A binder for this site on the acyl-CoA-binding protein from Glomeraceae has to deal with two kinds of chemistry at once. The mostly helical surface mixes lysines and acidic residues with aromatic and aliphatic side chains, so covering a nonpolar patch can also mean taking water away from a nearby charge. All structures and binding changes described here are computed predictions, with no measurement to confirm them.

Target sequence: MTDINRSAEFDAAAKEFEEVVKNHNPSDEDKLEGYALFKQGSFGDNTKPEPGFFARTDKAKWNAYNTKKGITPEDAQKQYVDFVAKMKEKYGS

Starting antibody Fv: VH: QVQLVQSGAEVKKPGASVKVSCKASGYIFIFSRINWMRQAPGQGLEWMGWIDILTRIATYADKFQGRVTFTLDTSISTAYMELSRLRSDDTAVYYCARAHYMETGYIIDYWGQGTLVTVSS VL: DVVMTQSPLSLPVTLGQPASISCRSSQSVLDSDGDNALHWYLQKPGQSPQLLIYLASNRFSGVPDRFSGSGSGTDFTLKISRVEAEDVGVYYCMQDFQHPYTFGQGTKLEIK

Here is the predicted structure of the unmutated complex.
């Protein structure tokens, strides 16, 4: 398993997004987008097969993560930072 | 460093309820799950279920369905397990454990220190 | 439920000697992506369990390389190449292939 370097900005954004979720409980769509970009930036492409019928929650997370396939971990980290900035603006500070 | 710190030991009478807390630190809480297990004195480990922090969806082992509830206070990175209608055979050490998000799926890796719940008449 | 059966249940070992623990599942725990949903934990005296091996053969961070896991499907083995005093405790296998997640009965490793 190859370790992917995480920028300081990426790590800071993850903590900020956690605060957004704690304080505002964003829409499911926004939570899944944050999850997907975090996974792509942390681990790269989704390598897991699509989950079965009874794993509906896991399937939604899998689908979101799978939409980021092909984005480099570095670019996904930058996109995550921008996404979190947008979430802070959307849900307020 | 990942840390899960549980609330202190409890003594309860049959028919009561108990609520155990599990405070997480050292990692991004919302992208993980918290599993709950228990271990009766001198016995092995028994899984009770998990809660997904991001979606707040809980899954319970059938044995505990209807008696156990998992809840969250994400503002303080804390998960709770409440077990109702306690019986003497619910006497056990109760553990919370993190399931870490990885490319391989959710793996139960770090455990809290355990909370002894004693049910006696 | 998937029943996990460990053997032996009691394992006295001389310091510096190898140890081997077997875990068998009542059905295959090999998932559709080729991963064995089988994990090994050590519970040292007075402590909570700690992860040793995940997905049958992957050593968790910080676990000494004298620990190794092998097997697939229904038959799994945890090996300790040279037992040290700090290895004393109860070893559990656990499957998370399907609900409920289930543990083996435990193998108590002691220095004789």
């Amino acid at each position: 398993m190859t370790d992917i370097n995480r920028s300081a900005e990426f790590d800071a954004a993850a903590k900020e997004f956690e605060e957004v979720v704690k304080n505002h409980n964003p829409s499911d769509e926004d939570k899944l987008e944050g999850y997907a970009l975090f996974k792509q930036g942390s681990f790269g492409d989704n390598t897991k097969p699509e989950p079965g019928f009874f794993a509906r929650t896991d399937k939604a997370k899998w689908n979101a993560y799978n939409t980021k396939k092909g984005i480099t971990p570095e670019d996904a980290q930058k996109q995550y930072v921008d996404f979190v900035a947008k979430m802070k603006e959307k849900y307020g500070s | 460093q990942v840390q899960l710190v549980q609330s202190g030991a409890e003594v309860k009478k049959p028919g009561a309820s108990v609520k155990v807390s599990c405070k997480a630190s050292g990692y991004i809480f919302i992208f993980s799950r918290i599993n709950w297990m228990r271990q009766a004195p001198g016995q092995g480990l028994e899984w009770m279920g998990w809660i997904d922090i991001l979606t707040r969806i809980a899954t319970y082992a059938d044995k505990f369905q209807g008696r156990v509830t998992f809840t969250l206070d994400t503002s303080i990175s804390t998960a709770y397990m409440e077990l109702s209608r306690l019986r003497s055979d619910d006497t056990a050490v109760y553990y919370c454990a993190r399931a870490h998000y990885m490319e391989t799926g959710y793996i139960i890796d770090y455990w809290g220190q355990g909370t002894l719940v004693t049910v006696s008449s | 439920d998937v029943v996990m059966t460990q053997s032996p249940l009691s394992l006295p070992v001389t310091l510096g000697q190898p140890a081997s623990i077997s875990c068998r599942s009542s059905q295959s725990v090999l998932d559709s992506d080729g991963d064995n949903a089988l994990h090994w934990y050590l519970q040292k005296p007075g402590q909570s369990p700690q992860l040793l091996i995940y997905l049958a053969s992957n050593r968790f961070s910080g676990v000494p390389d004298r620990f190794s896991g092998s097997g697939s499907g229904t038959d799994f083995t945890l090996k300790i190449s040279r037992v040290e005093a700090e290895d004393v405790g109860v070893y559990y296998c656990m499957q998370d292939f399907q609900h409920p997640y289930t543990f083996g009965q435990g193998t108590k490793l002691e220095i004789k």

Binder residues are marked HC (heavy chain) or LC (light chain), and unmarked residues belong to the target. Numbering is sequential along each chain. Each step makes one substitution in the reference, meaning the best design so far.

## Step 1: HC Y101

The substitution is Y to D at position 101 of the HC, in CDR-H3, where the tyrosine lies against K39 and F43. Predicted binding is greatly improved, and this variant becomes the reference. The aspartate stays against K39, forms a salt bridge with it and hydrogen bonds to Y35. A carboxylate probably suits this spot because it can satisfy both the lysine charge and the tyrosine hydroxyl.

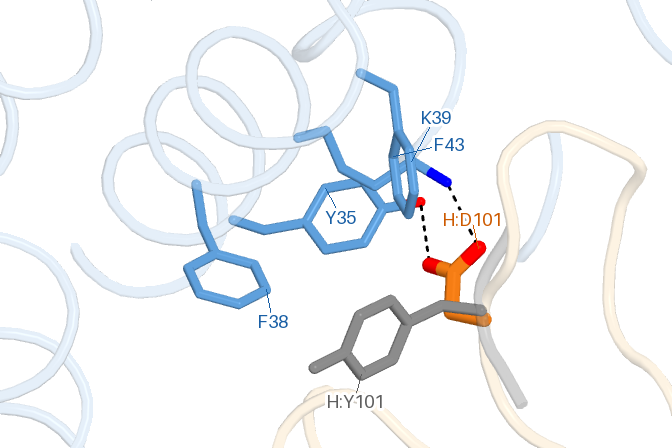
Y to D at HC position 101, with the old side chain gray, the new one orange, and target Y35, F38, K39 and F43 blue. Only one of the repeated predictions is pictured each time, with dashes for its possible hydrogen bonds; a bond that most other predictions lack is treated as absent in the text.

## Step 2: HC I28

In CDR-H1, I to L at HC position 28 replaces a side chain that touches K15. This is expected to enhance affinity and is carried forward. Leucine reaches A14, E18 and F38 as well as K15, and elsewhere HC R56 gains a hydrogen bond to N25. Since the two side chains are isomers, better shape matching is the likely explanation.

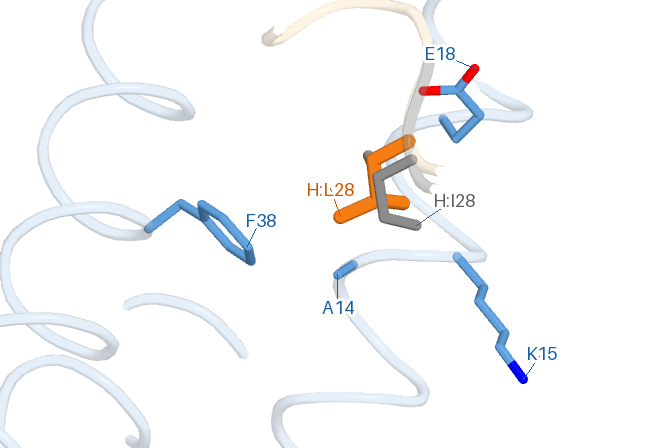
I to L at HC position 28, beside target A14, K15, E18 and F38.

## Step 3: LC D33

The CDR-L1 substitution D to Y at LC position 33 replaces an aspartate salt-bridged to K48. Predicted binding is essentially unchanged, so the reference stays. Tyrosine lies along T47, K48 and P49 and hydrogen bonds to T47, which may roughly repay the lost charge pair.

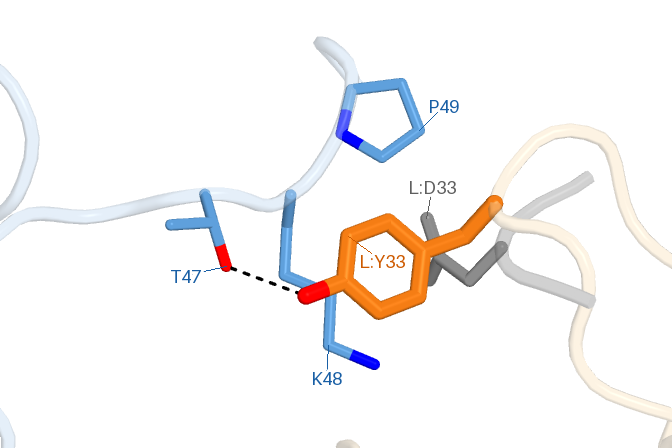
D to Y at LC position 33, with target T47, K48 and P49.

## Step 4: HC F31

Next is F to D at HC position 31, a CDR-H1 ring nestled among F17, Y35 and F38. The substitution is predicted to impair binding and is dropped. Aspartate only grazes Y35, F38 and K61. This aromatic patch probably needs a large nonpolar partner and offers a carboxylate little in return for shedding water.

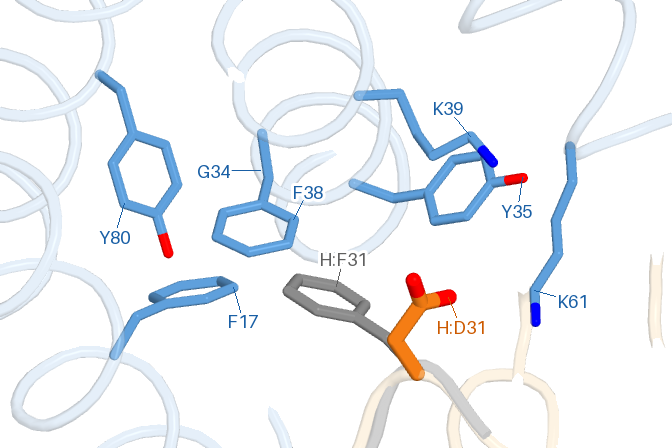
F to D at HC position 31, among target residues including F17, Y35, F38 and K61.

## Step 5: HC D101

Changing D to E at HC position 101 lengthens the acid that engages Y35 and K39. Expected affinity stays about level, and aspartate is retained. Glutamate makes the same hydrogen bond and salt bridge, with added contact on Y35, suggesting that the carboxylate matters more than its exact reach.

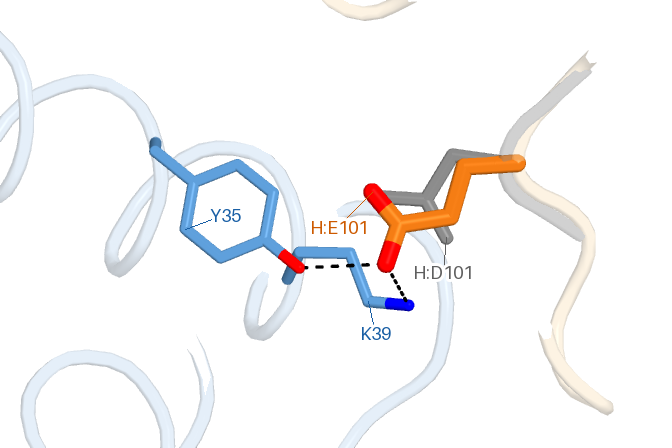
D to E at HC position 101, next to target Y35 and K39.

## Step 6: HC L28

Here L to M at HC position 28 replaces the leucine touching A14, K15, E18 and F38. Predicted binding is reduced, so leucine stays. Methionine holds on to A14 alone. As with isoleucine, hydrophobicity seems insufficient without leucine's particular branching.

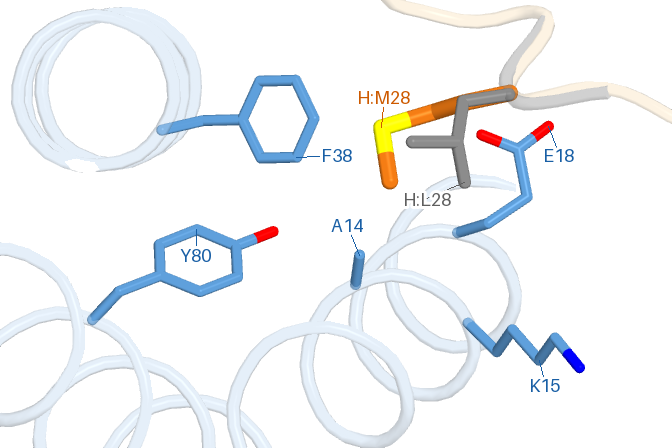
L to M at HC position 28, with target A14, K15, E18, F38 and Y80.

## Step 7: HC T55

In CDR-H2, T to L at HC position 55 replaces a threonine that lightly brushes T57 and K61. This is expected to enhance affinity greatly, and the variant becomes the reference. Leucine settles against D28, L32 and K61. The larger side chain likely fills underused space, meeting L32 and the carbon portions of its charged neighbours.

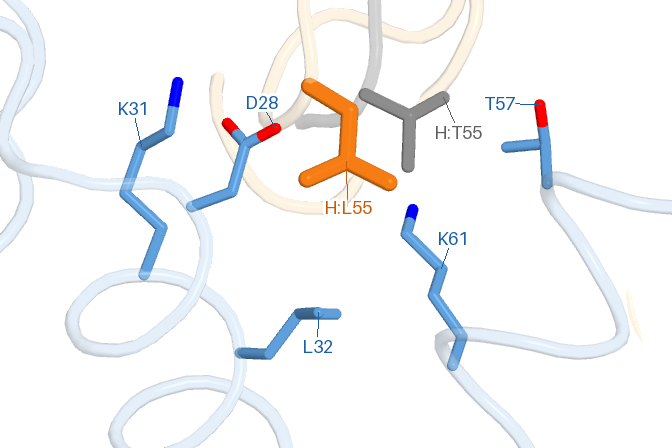
T to L at HC position 55, with target D28, K31, L32, T57 and K61.

## Step 8: HC E103

The substitution E to F at HC position 103 alters a CDR-H3 residue resting on F43. Predicted binding hardly moves, and the reference is kept. The new ring finds no lasting target contact. Nearby, HC M102 gains contact with F38 and F43 but loses its backbone hydrogen bond to K39, and these and other shifts may cancel out.

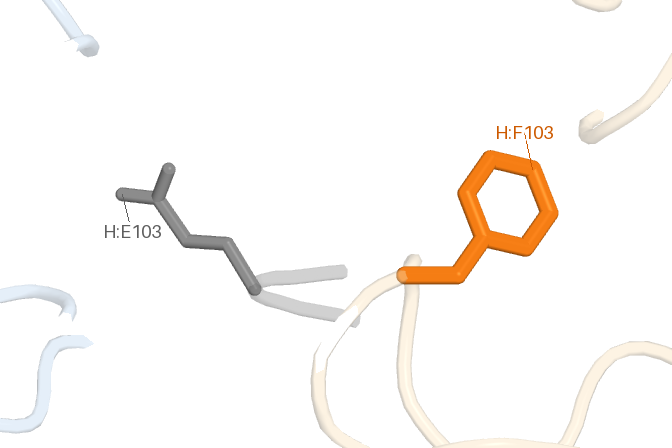
E to F at HC position 103, with the old binder overlaid on the new pose and no target residue near enough to draw.

## Step 9: HC L54

With L to D at HC position 54, the residue replaced is a CDR-H2 leucine that contacts K31, Y35 and K61 and hydrogen bonds to K31 through its backbone. Predicted binding is sharply reduced, and leucine is retained. Aspartate keeps the K31 contacts but loses Y35 and K61, and forms no salt bridge with either lysine. The position appears to call for nonpolar contact with the tyrosine ring and lysine stems.

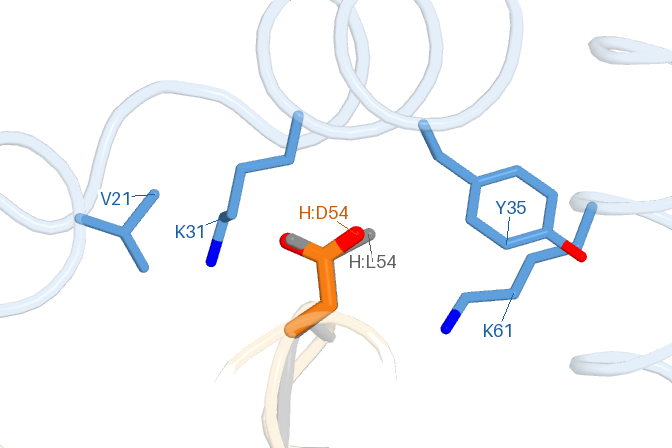
L to D at HC position 54, with target V21, K31, Y35 and K61.

## Step 10: HC R56

Substituting R to G at HC position 56 removes a CDR-H2 side chain that hydrogen bonds to N25 and the V21 backbone while sitting near the like charge of K31. No clear change in affinity is predicted, so the reference stands. Glycine makes no persistent contact, and framework HC T74 loses its hydrogen bond to the K22 backbone. Relief of charge repulsion may offset these losses.

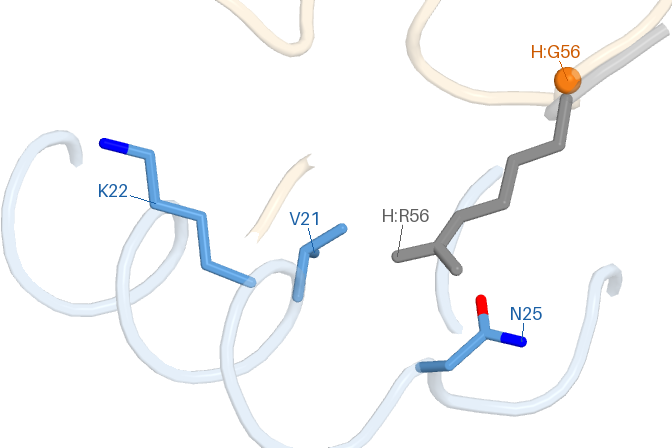
R to G at HC position 56, near target V21, K22 and N25.

## Step 11: HC E103

The substitution E to Q at HC position 103 neutralizes the glutamate lying against F43. Predicted binding is effectively unchanged, and glutamate stays. Glutamine touches F43 too, so the charge seems to contribute little.

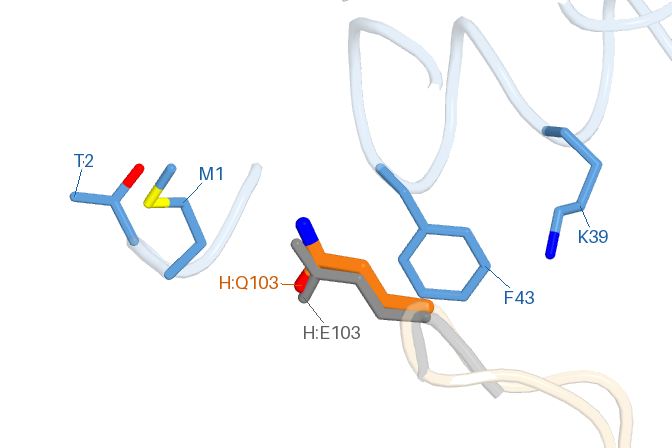
E to Q at HC position 103, with target M1, T2, K39 and F43.

## Step 12: HC R56

Changing R to E at HC position 56 reverses the charge of the residue that bonds to V21 and N25 near K31. Expected affinity is about the same, and arginine remains. Glutamate only skims N25 and K31, and the HC T74 hydrogen bond is again lost. Together with the glycine result, this suggests that the arginine's contacts bring little net benefit.

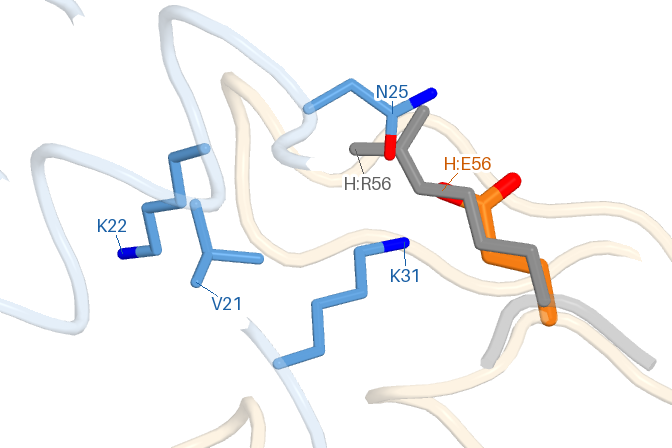
R to E at HC position 56, with target V21, K22, N25 and K31.

## Step 13: HC H100

In CDR-H3, H to R at HC position 100 replaces a histidine with no stable target contact. The substitution is predicted to be neutral for binding and is not adopted. Arginine also finds no partner, which probably explains the result, although HC E103 picks up contact with M1.

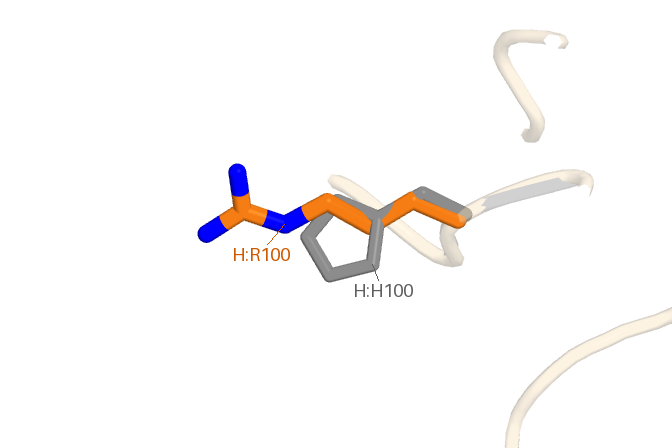
H to R at HC position 100, with no target residue close enough to show.

## Step 14: HC M102

Next, M to R at HC position 102 alters a CDR-H3 residue whose backbone hydrogen bonds to K39. Predicted binding stays much the same, as does the reference. Arginine preserves that bond, as is plausible for an interaction made by the main chain.

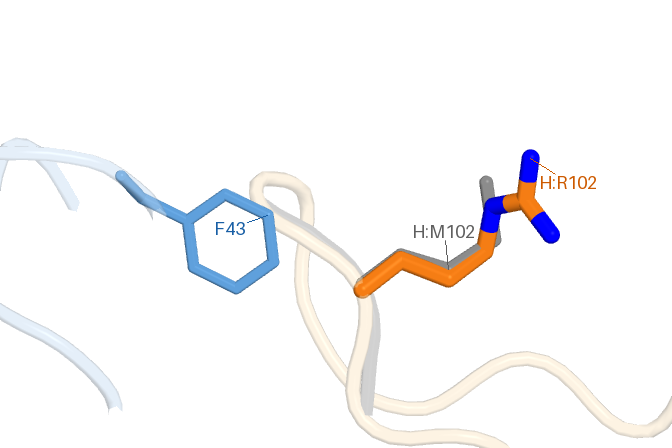
M to R at HC position 102, beside target F43.

## Step 15: LC D33

The substitution D to Y at LC position 33 recurs, now with HC L55 present and the aspartate pairing with K48 and touching P49. Predicted binding is again about unchanged, so aspartate is kept. Tyrosine covers T47, K48 and P49, this time without the hydrogen bond. Added surface contact apparently balances the lost salt bridge.

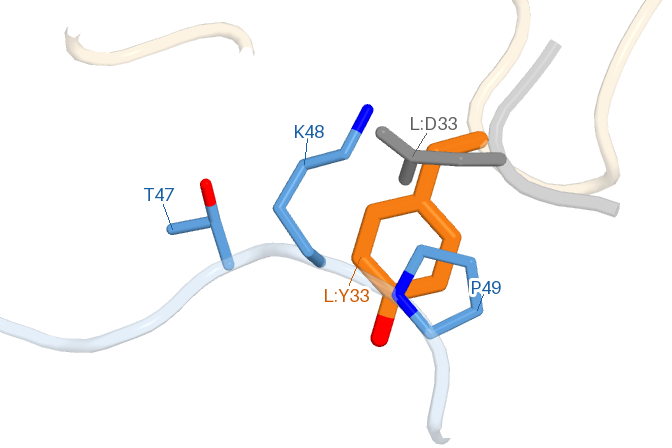
D to Y at LC position 33, alongside target T47, K48 and P49.

## Step 16: HC L54

With L to Q at HC position 54, a neutral amide replaces the leucine against K31, Y35 and K61. This is expected to reduce affinity and is not kept. Glutamine adds a hydrogen bond to the K31 backbone but loses Y35 and K61. Among other shifts, HC F31 loses contact with F17 and Y35, and HC L28 with F38. Both polar replacements give up the same local contacts, which points to nonpolar fit as leucine's contribution.

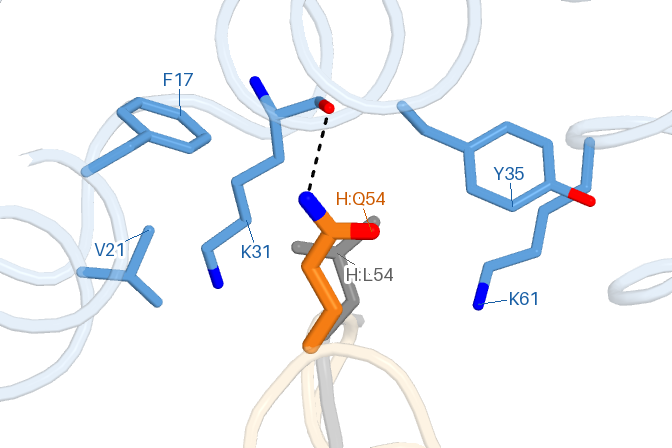
L to Q at HC position 54, with target F17, V21, K31, Y35 and K61.

## The resulting design

The best design overall is the reference from step 7. It carries I to L at position 28, T to L at position 55 and Y to D at position 101, all in the HC. Its predicted binding is greatly improved over the start, and its interface is modelled with confidence.

Final sequence: VH: QVQLVQSGAEVKKPGASVKVSCKASGYLFIFSRINWMRQAPGQGLEWMGWIDILLRIATYADKFQGRVTFTLDTSISTAYMELSRLRSDDTAVYYCARAHDMETGYIIDYWGQGTLVTVSS VL: DVVMTQSPLSLPVTLGQPASISCRSSQSVLDSDGDNALHWYLQKPGQSPQLLIYLASNRFSGVPDRFSGSGSGTDFTLKISRVEAEDVGVYYCMQDFQHPYTFGQGTKLEIK

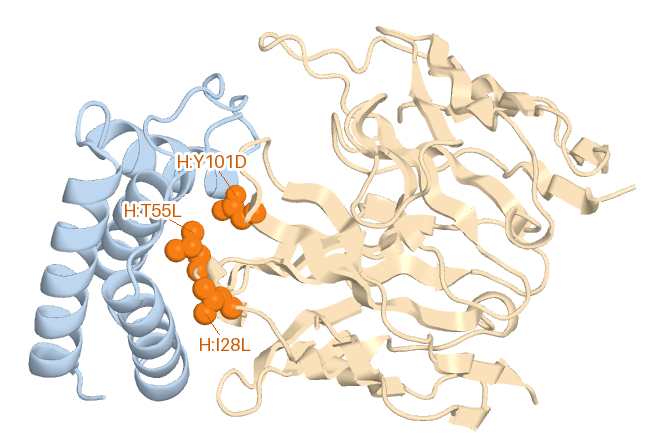
The whole final complex, with the target pale blue, the binder pale orange and side chains that differ from the start as orange spheres.

## What this target wants

The predictions favor nonpolar side chains against the helices: leucine at HC 28 beside A14 and F38, phenylalanine at HC 31 in the aromatic patch, and leucines at HC 54 and 55 around Y35, L32 and K61. They also favor an acid at HC 101, either aspartate or glutamate, to engage K39 and Y35.

Modelled salt bridges surround this core, linking HC R33 to D58, HC D52 to K61, and LC D31, LC D33 and LC D35 to K48. Of these positions only LC 33 is varied, and it accepts tyrosine. HC 56, 100, 102 and 103 likewise tolerate the substitutions tried without predicted gain.

The predictions argue against aspartate at HC 31, polar residues at HC 54, and treating isoleucine or methionine as equivalent to leucine at HC 28. A nearby lysine is not enough reason to add an acid: aspartate is favored beside K39, but between K31 and K61 the predictions strongly prefer leucine.